# Designing a minibinder against a DYW domain-containing protein

The target, a DYW domain-containing protein from flowering plants (Mesangiospermae): MVDLLSRAGKLDEAVDLIKKSPFKPHPAIYGTLLGACRIHKNTKIAEFAAKNLLDLDPGSAAAYVQLANVYAAMNKWKDVARVRQLMNRSNLVKTPGYSWIDVKNKVHEFRSGDRIHPDLNELEEKMKLAGYVPDLECALHDVGETEKKQLLLRHSEKLAIAYGLMKLPPGVPIRVFKNLRICADCHRAAKCISEIEKREIIVRDTTRFHHFKDGSCSCRDYW

The starting binder, an 86-residue helical miniprotein: SREEDYREAQRYLEEAGRSRDPREMLRFLSKIGWLPYASDEQKQAVMVVYTRIIRLMEEQGFPEEEKQRIMRKLNFLVPVILQAGQ

The target site is built mostly from strands. These carry aromatic residues (Y98, W100, F177, F209), aliphatic ones (I101, V107, V176, I202) and charged ones (D102, K106, E109, R175, K178, R204), while loops contribute N105, N179, D205 and T206.

None of these binders has been made or tested, so every structure and binding effect is a computed prediction. Each round modifies the template, meaning the best design so far, and is compared with it. The first template is the starting binder, which has no reliable modelled position on the target.

## 1. K43E

With K43E in place, the binder appears to underperform the template in the predictions. The substitution reverses a charge on the binder's helix 3. Neither version docks convincingly, so no contact explains the decline. K43 stays.

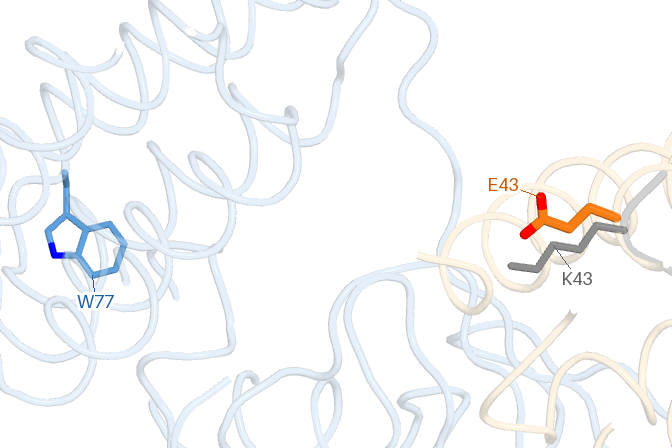
K43E near target W77, with the old side chain in gray, the new one in orange and the target in blue. Throughout, dashed lines are the polar contacts of just the one model drawn; a bond that most other predictions lack is treated as absent in the text.

## 2. R27H and W34M

With R27H and W34M, the binder may well bind just as before, according to the modelling. Both substitutions put smaller side chains on helix 2, but the binder's placement remains uncertain, so they reveal little about either position. Neither is kept.

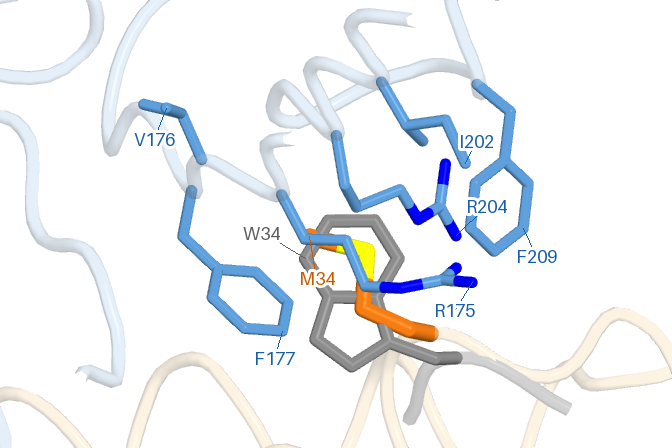
W34M with target R175, V176, F177, I202, R204 and F209.

## 3. A38V

Note: A38V is expected to leave the strength of the complex about the same. It adds a little hydrophobic bulk to the loop after helix 2, and there is still no dependable binding mode. The template keeps A38.

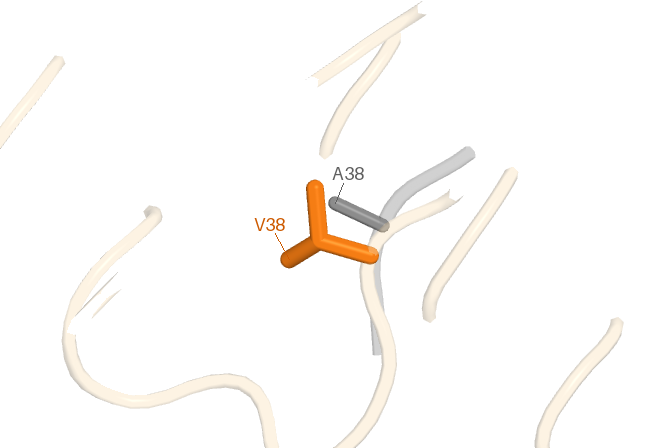
A38V, with no target residue near enough to be drawn.

## 4. R27F and G33S

For the R27F/G33S variant, predicted binding probably deteriorates. Helix 2 trades a positive charge for an aromatic ring and gains a small polar side chain. Without a trustworthy complex, the cause is unclear. Both substitutions are dropped.

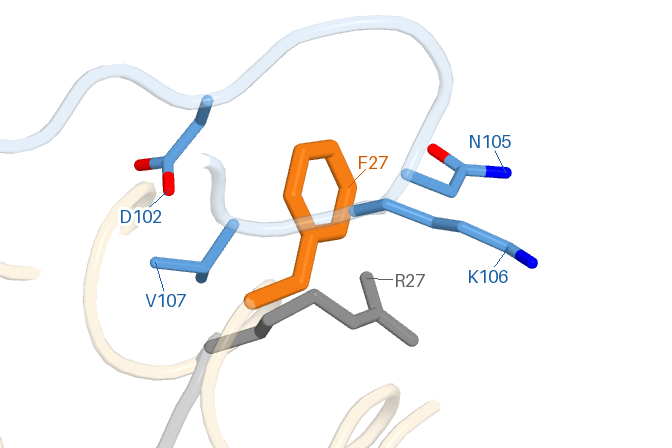
R27F with target D102, N105, K106 and V107.

## 5. D40L and R72E

With D40L and R72E in place, the modelled binder appears to fall short of the template. One removes an acid from helix 3, and the other reverses a charge on helix 4. Docking is again too uncertain to explain the result, and the starting sequence remains the template.

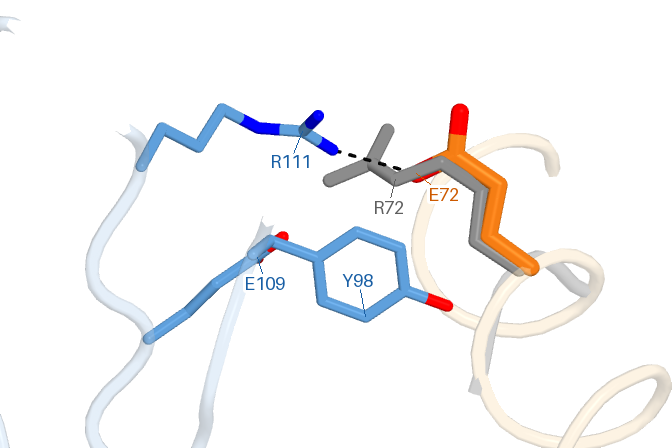
R72E with target Y98, E109 and R111, the old binder overlaid on the new pose.

## 6. M47S and P79D

With M47S and P79D, the binder may well bind far more avidly, the predictions suggest. It now takes up a defined position, yet neither S47 on helix 3 nor D79 on helix 4 touches the target consistently.

The benefit is therefore presumably indirect. Proline lacks a backbone NH and disrupts helices, so replacing it may let helix 4 present its binding face properly. Losing the methionine could also change how the helices pack. The two effects cannot be separated, and both substitutions enter the template.

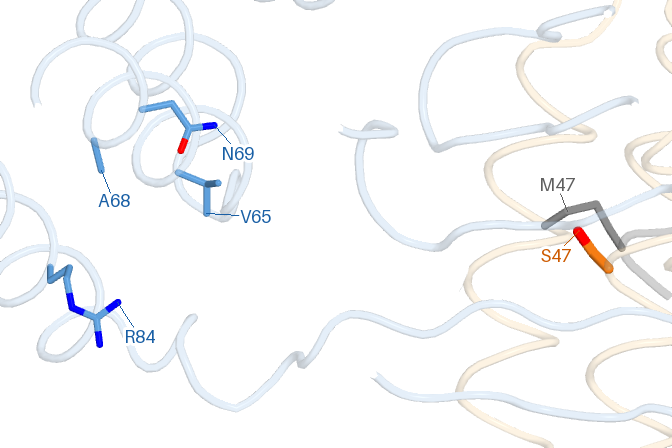
M47S with target V65, A68, N69 and R84.

## 7. F76M

Note: F76M is expected to weaken the complex. On helix 4, F76 lies against target W100, F177, K178, N179, D205 and T206. Methionine keeps most of these neighbors but loses D205 and T206. Elsewhere, binder S30 picks up W100, while binder Q83 loses its hydrogen bond to target R204. A broad, rigid ring seems to fill this space better than a flexible chain, and F76 stays.

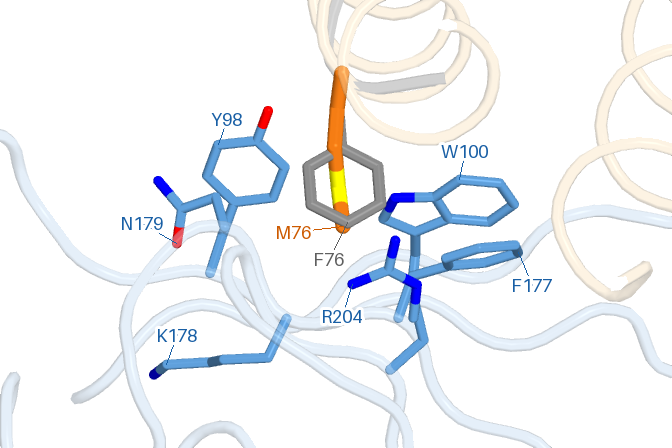
F76M with target Y98, W100, F177, K178, N179 and R204, the old binder overlaid on the new pose.

## 8. S30M and W34M

For the S30M/W34M variant, predicted binding probably improves by a wide margin. Both positions are on helix 2. S30 only grazes target W100 and F177, whereas M30 packs against both and reaches D102 and V107. M34 keeps the tryptophan's contacts with target R175, V176, F177, R204 and F209, giving up I202.

Burying a long nonpolar side chain against the aromatic patch is a plausible source of the gain, although neither substitution is tested alone. The improvement comes despite binder L77 leaving W100 and Q83 losing its hydrogen bond to R204. Both methionines are carried forward.

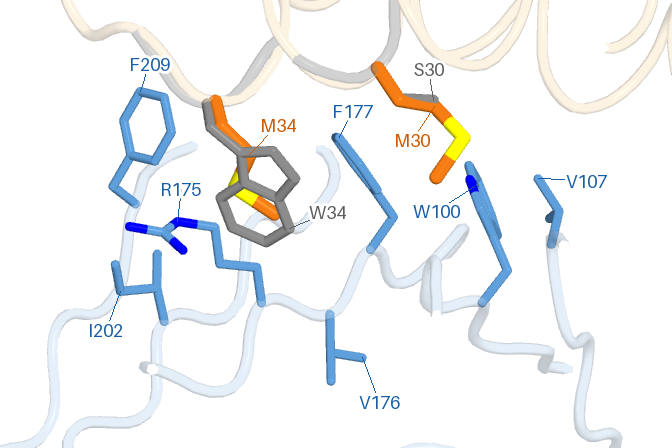
S30M and W34M with target W100, V107, R175, V176, F177, I202 and F209, the old binder overlaid on the new pose.

## 9. K73W and Q83D

With K73W and Q83D in place, the binder appears to underperform the template badly in the predictions. On helix 4, K73 rests on target W100 and V107 and forms a salt bridge with E109. Tryptophan keeps only the nonpolar contacts. Farther along the helix, Q83 hydrogen-bonds to the backbone of target T206, while D83 merely brushes R204.

The binder shifts, pulling M30 off W100 and V107, and M34 off R204. An oversized ring, the lost polar bonds or both could be responsible. The template is unchanged.

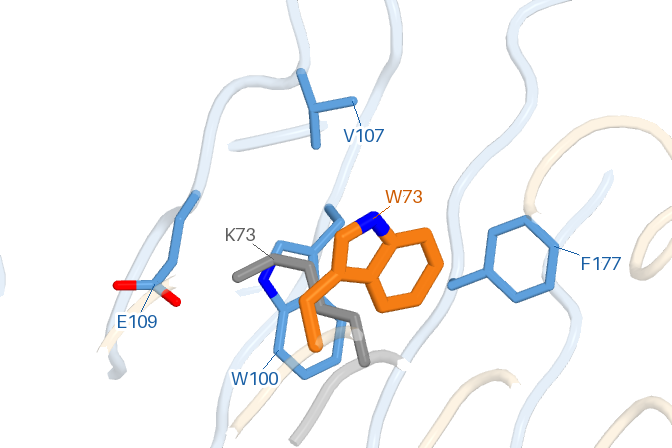
K73W with target W100, V107, E109 and F177.

## 10. R27H

With R27H, the binder may well bind much less avidly, going by the model. R27 extends from helix 2 along target D102, N105 and V107, hydrogen-bonding to both the side chain and the backbone of N105. Histidine bonds to D102 and N105 but loses the backbone bond and V107, and the binder moves.

Arginine's reach likely matters here. Round 2 shows no such penalty, but it also includes W34M and has no defined interface to disrupt. R27 stays.

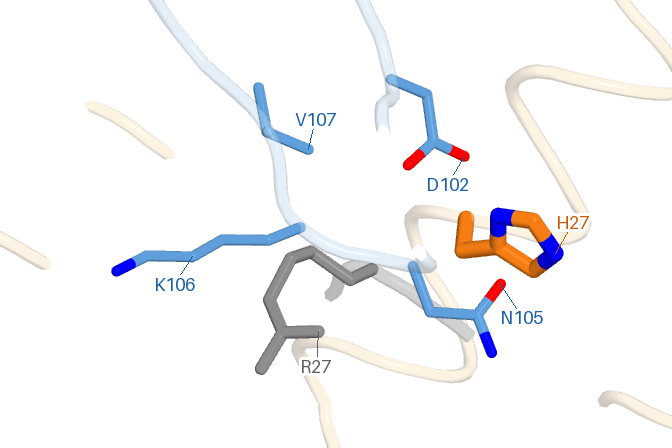
R27H with target D102, N105, K106 and V107.

## 11. K73F

Note: K73F is expected to strengthen the complex. Phenylalanine gives up the lysine's salt bridge to target E109, keeps W100 and V107, and adds F177. Binder M30 trades V107 for I101, and binder R72 is no longer close to the like-charged target R111.

Extending the aromatic cluster, perhaps helped by reduced repulsion, seems to be worth more than the salt bridge. It also shows that losing E109 need not be what hurts in round 9. F73 joins the template.

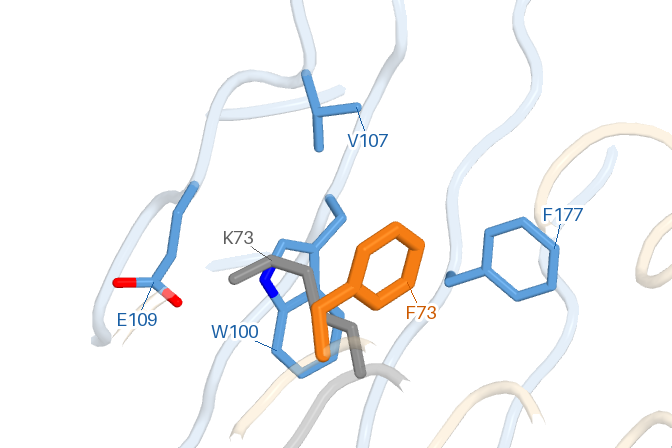
K73F with target W100, V107, E109 and F177.

## 12. F73Y

For the F73Y variant, predicted binding probably worsens. With its added hydroxyl, the side chain hydrogen-bonds to target E109 and touches Y98, but leaves F177. The binder shifts, bringing R72 back near target R111 and returning M30 from I101 to V107. The new polar bond apparently fails to compensate for drawing the ring away from F177. F73 is retained.

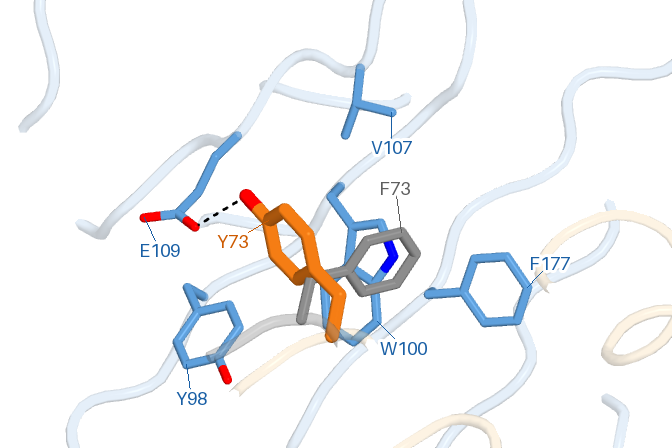
F73Y with target Y98, W100, V107, E109 and F177.

## 13. P36W and F73M

With P36W and F73M in place, the modelled binder appears to trail the template. In the loop after helix 2, W36 packs against target F209, which proline only skims. M73 holds W100 and F177 but loses V107.

As the binder moves, M30 gains V107 but leaves W100 and I101, and M34 leaves V176. The extra contact at the edge seems to come with poorer central packing, though either substitution could cause that. Neither is kept.

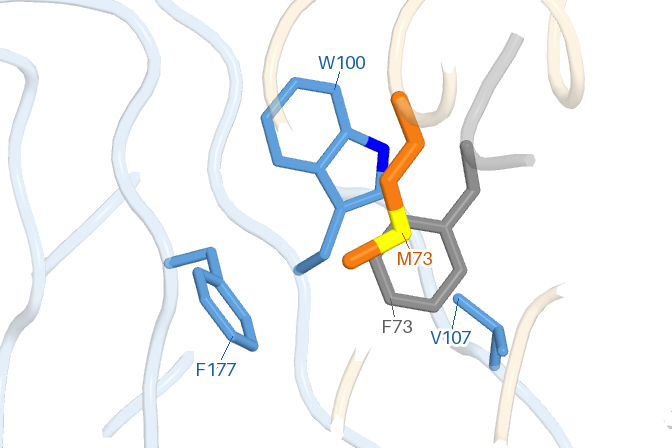
F73M with target W100, V107 and F177.

## 14. F73Y and F76M

With F73Y and F76M, the binder may well lose a great deal of predicted affinity. Y73 again misses target F177, this time without bonding to E109, and M76 loses K178, D205 and T206. In the shifted complex, R27 gains a salt bridge to D102 but loses V107 and the N105 backbone bond.

Each substitution is unfavorable alone (rounds 7 and 12), so their costs plausibly accumulate. Both phenylalanines stay.

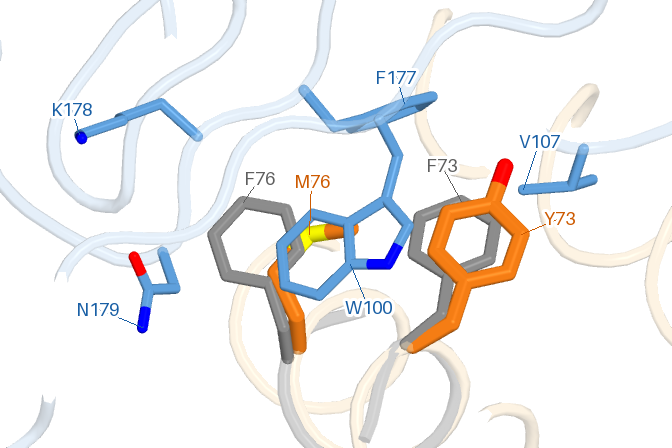
F73Y and F76M with target W100, V107, F177, K178 and N179, the old binder overlaid on the new pose.

## 15. P36D and R72S

Note: P36D together with R72S is expected to weaken the complex. R72 on helix 4 lies against target Y98 and forms a salt bridge with E109, while the short serine makes no lasting contact. D36, like the proline, hardly meets F209.

The binder shifts, with M30 leaving W100 and M34 leaving V176 and R204. Losing the arginine is the more obvious explanation, but an effect of the altered loop cannot be excluded. The template stands.

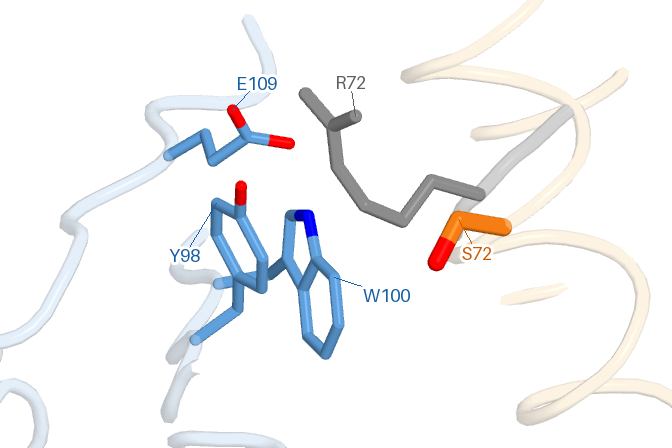
R72S with target Y98, W100 and E109.

## 16. G33W and R72H

For the G33W/R72H variant, predicted binding probably declines. Where G33 on helix 2 makes only glancing contact, W33 packs on target F177 and its backbone hydrogen-bonds to R204. H72 keeps Y98 and hydrogen-bonds to it and to E109, but the salt bridge is gone.

The binder repositions, costing R27 its N105 backbone bond and M30 its contacts with I101 and D102, although both gain other interactions. Crowding at position 33 or the lost charge at 72 may outweigh the additions. Both substitutions are discarded.

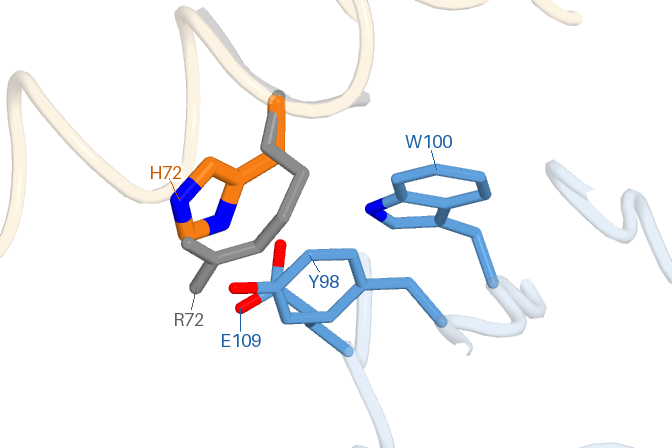
R72H with target Y98, W100 and E109, the old binder overlaid on the new pose.

## 17. R27Y

With R27Y in place, the binder appears to underperform the template in the predictions. Tyrosine packs on target D102 and N105 and hydrogen-bonds to N105, but like histidine it misses V107 and the N105 backbone. M30 also loses W100 and I101, and M34 loses V176. This suggests that the long, flexible arginine helps seat helix 2 as a whole. R27 stays.

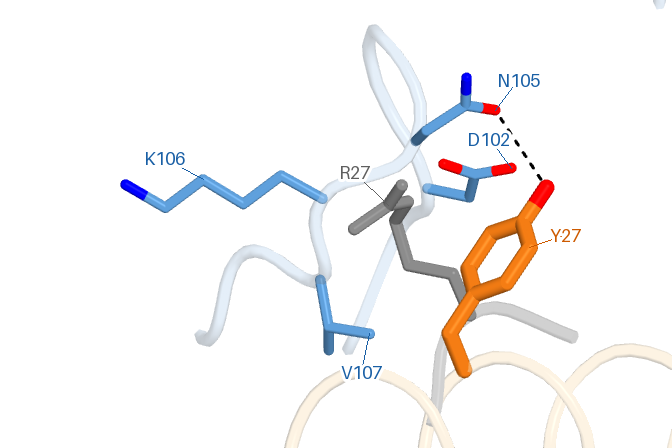
R27Y with target D102, N105, K106 and V107.

## 18. R72F and V80D

With R72F and V80D, the binder may well bind less avidly, according to the modelling. On helix 4, F72 packs on target Y98 and W100 but cannot form the salt bridge to E109, which binder R69 takes over. D80 keeps the valine's packing and backbone hydrogen bond with target R204 and adds a salt bridge to it.

However, the binder shifts, and both M30 and F76 lose W100 while M34 loses R204. The new charge pairs apparently do not make up for this, and the blame cannot be assigned to one substitution. Neither is adopted.

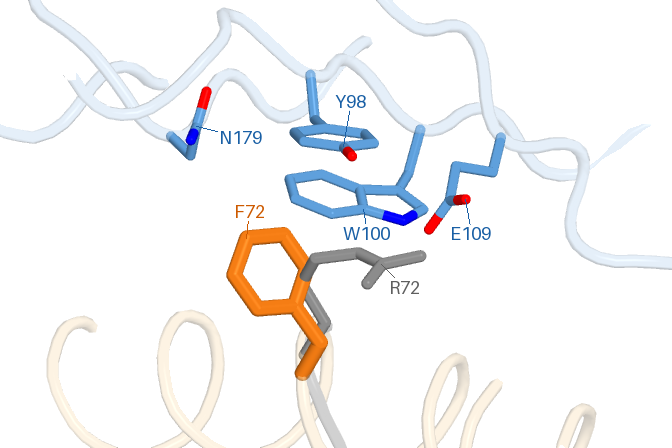
R72F with target Y98, W100, E109 and N179.

## What this target wants from a binder

The best design is the template from round 11, which carries S30M, W34M, M47S, K73F and P79D. Its predicted binding is far better than that of the starting binder, and its interface is modelled with confidence.

Final sequence: SREEDYREAQRYLEEAGRSRDPREMLRFLMKIGMLPYASDEQKQAVSVVYTRIIRLMEEQGFPEEEKQRIMRFLNFLVDVILQAGQ

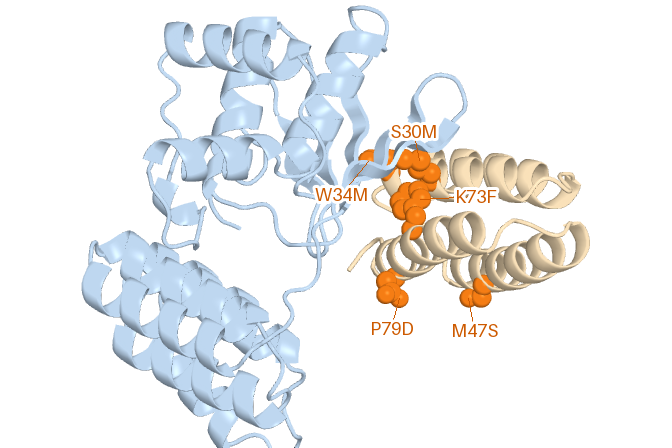
The final complex, with the target in pale blue, the binder in pale orange and the side chains that differ from the start as orange spheres.

The predictions favor a nonpolar center, supplied by helices 2 and 4, over target W100 and F177. Binder M30, F73 and F76 contact both residues, L77 adds to the packing on F177, and M34 extends the patch to V176 and F209. Methionine suits positions 30 and 34, at least as a pair. Phenylalanine is preferred over lysine or tyrosine at 73, and over methionine at 76.

At the rim, the predictions favor long, positively charged side chains. Binder R27 reaches target V107 and the N105 backbone, which neither histidine nor tyrosine manages. Binder R72 lies on Y98 and pairs with E109, though it is only ever replaced alongside another substitution. Binder V80 holds target R204 through packing and a backbone hydrogen bond. S47 and D79 are worth keeping together, even without steady contacts of their own.

The main thing to avoid is adding bulk or polar bonds at the expense of the center. In these models, a new hydrogen bond, salt bridge or peripheral ring does not pay off when it comes with poorer packing on W100 or F177.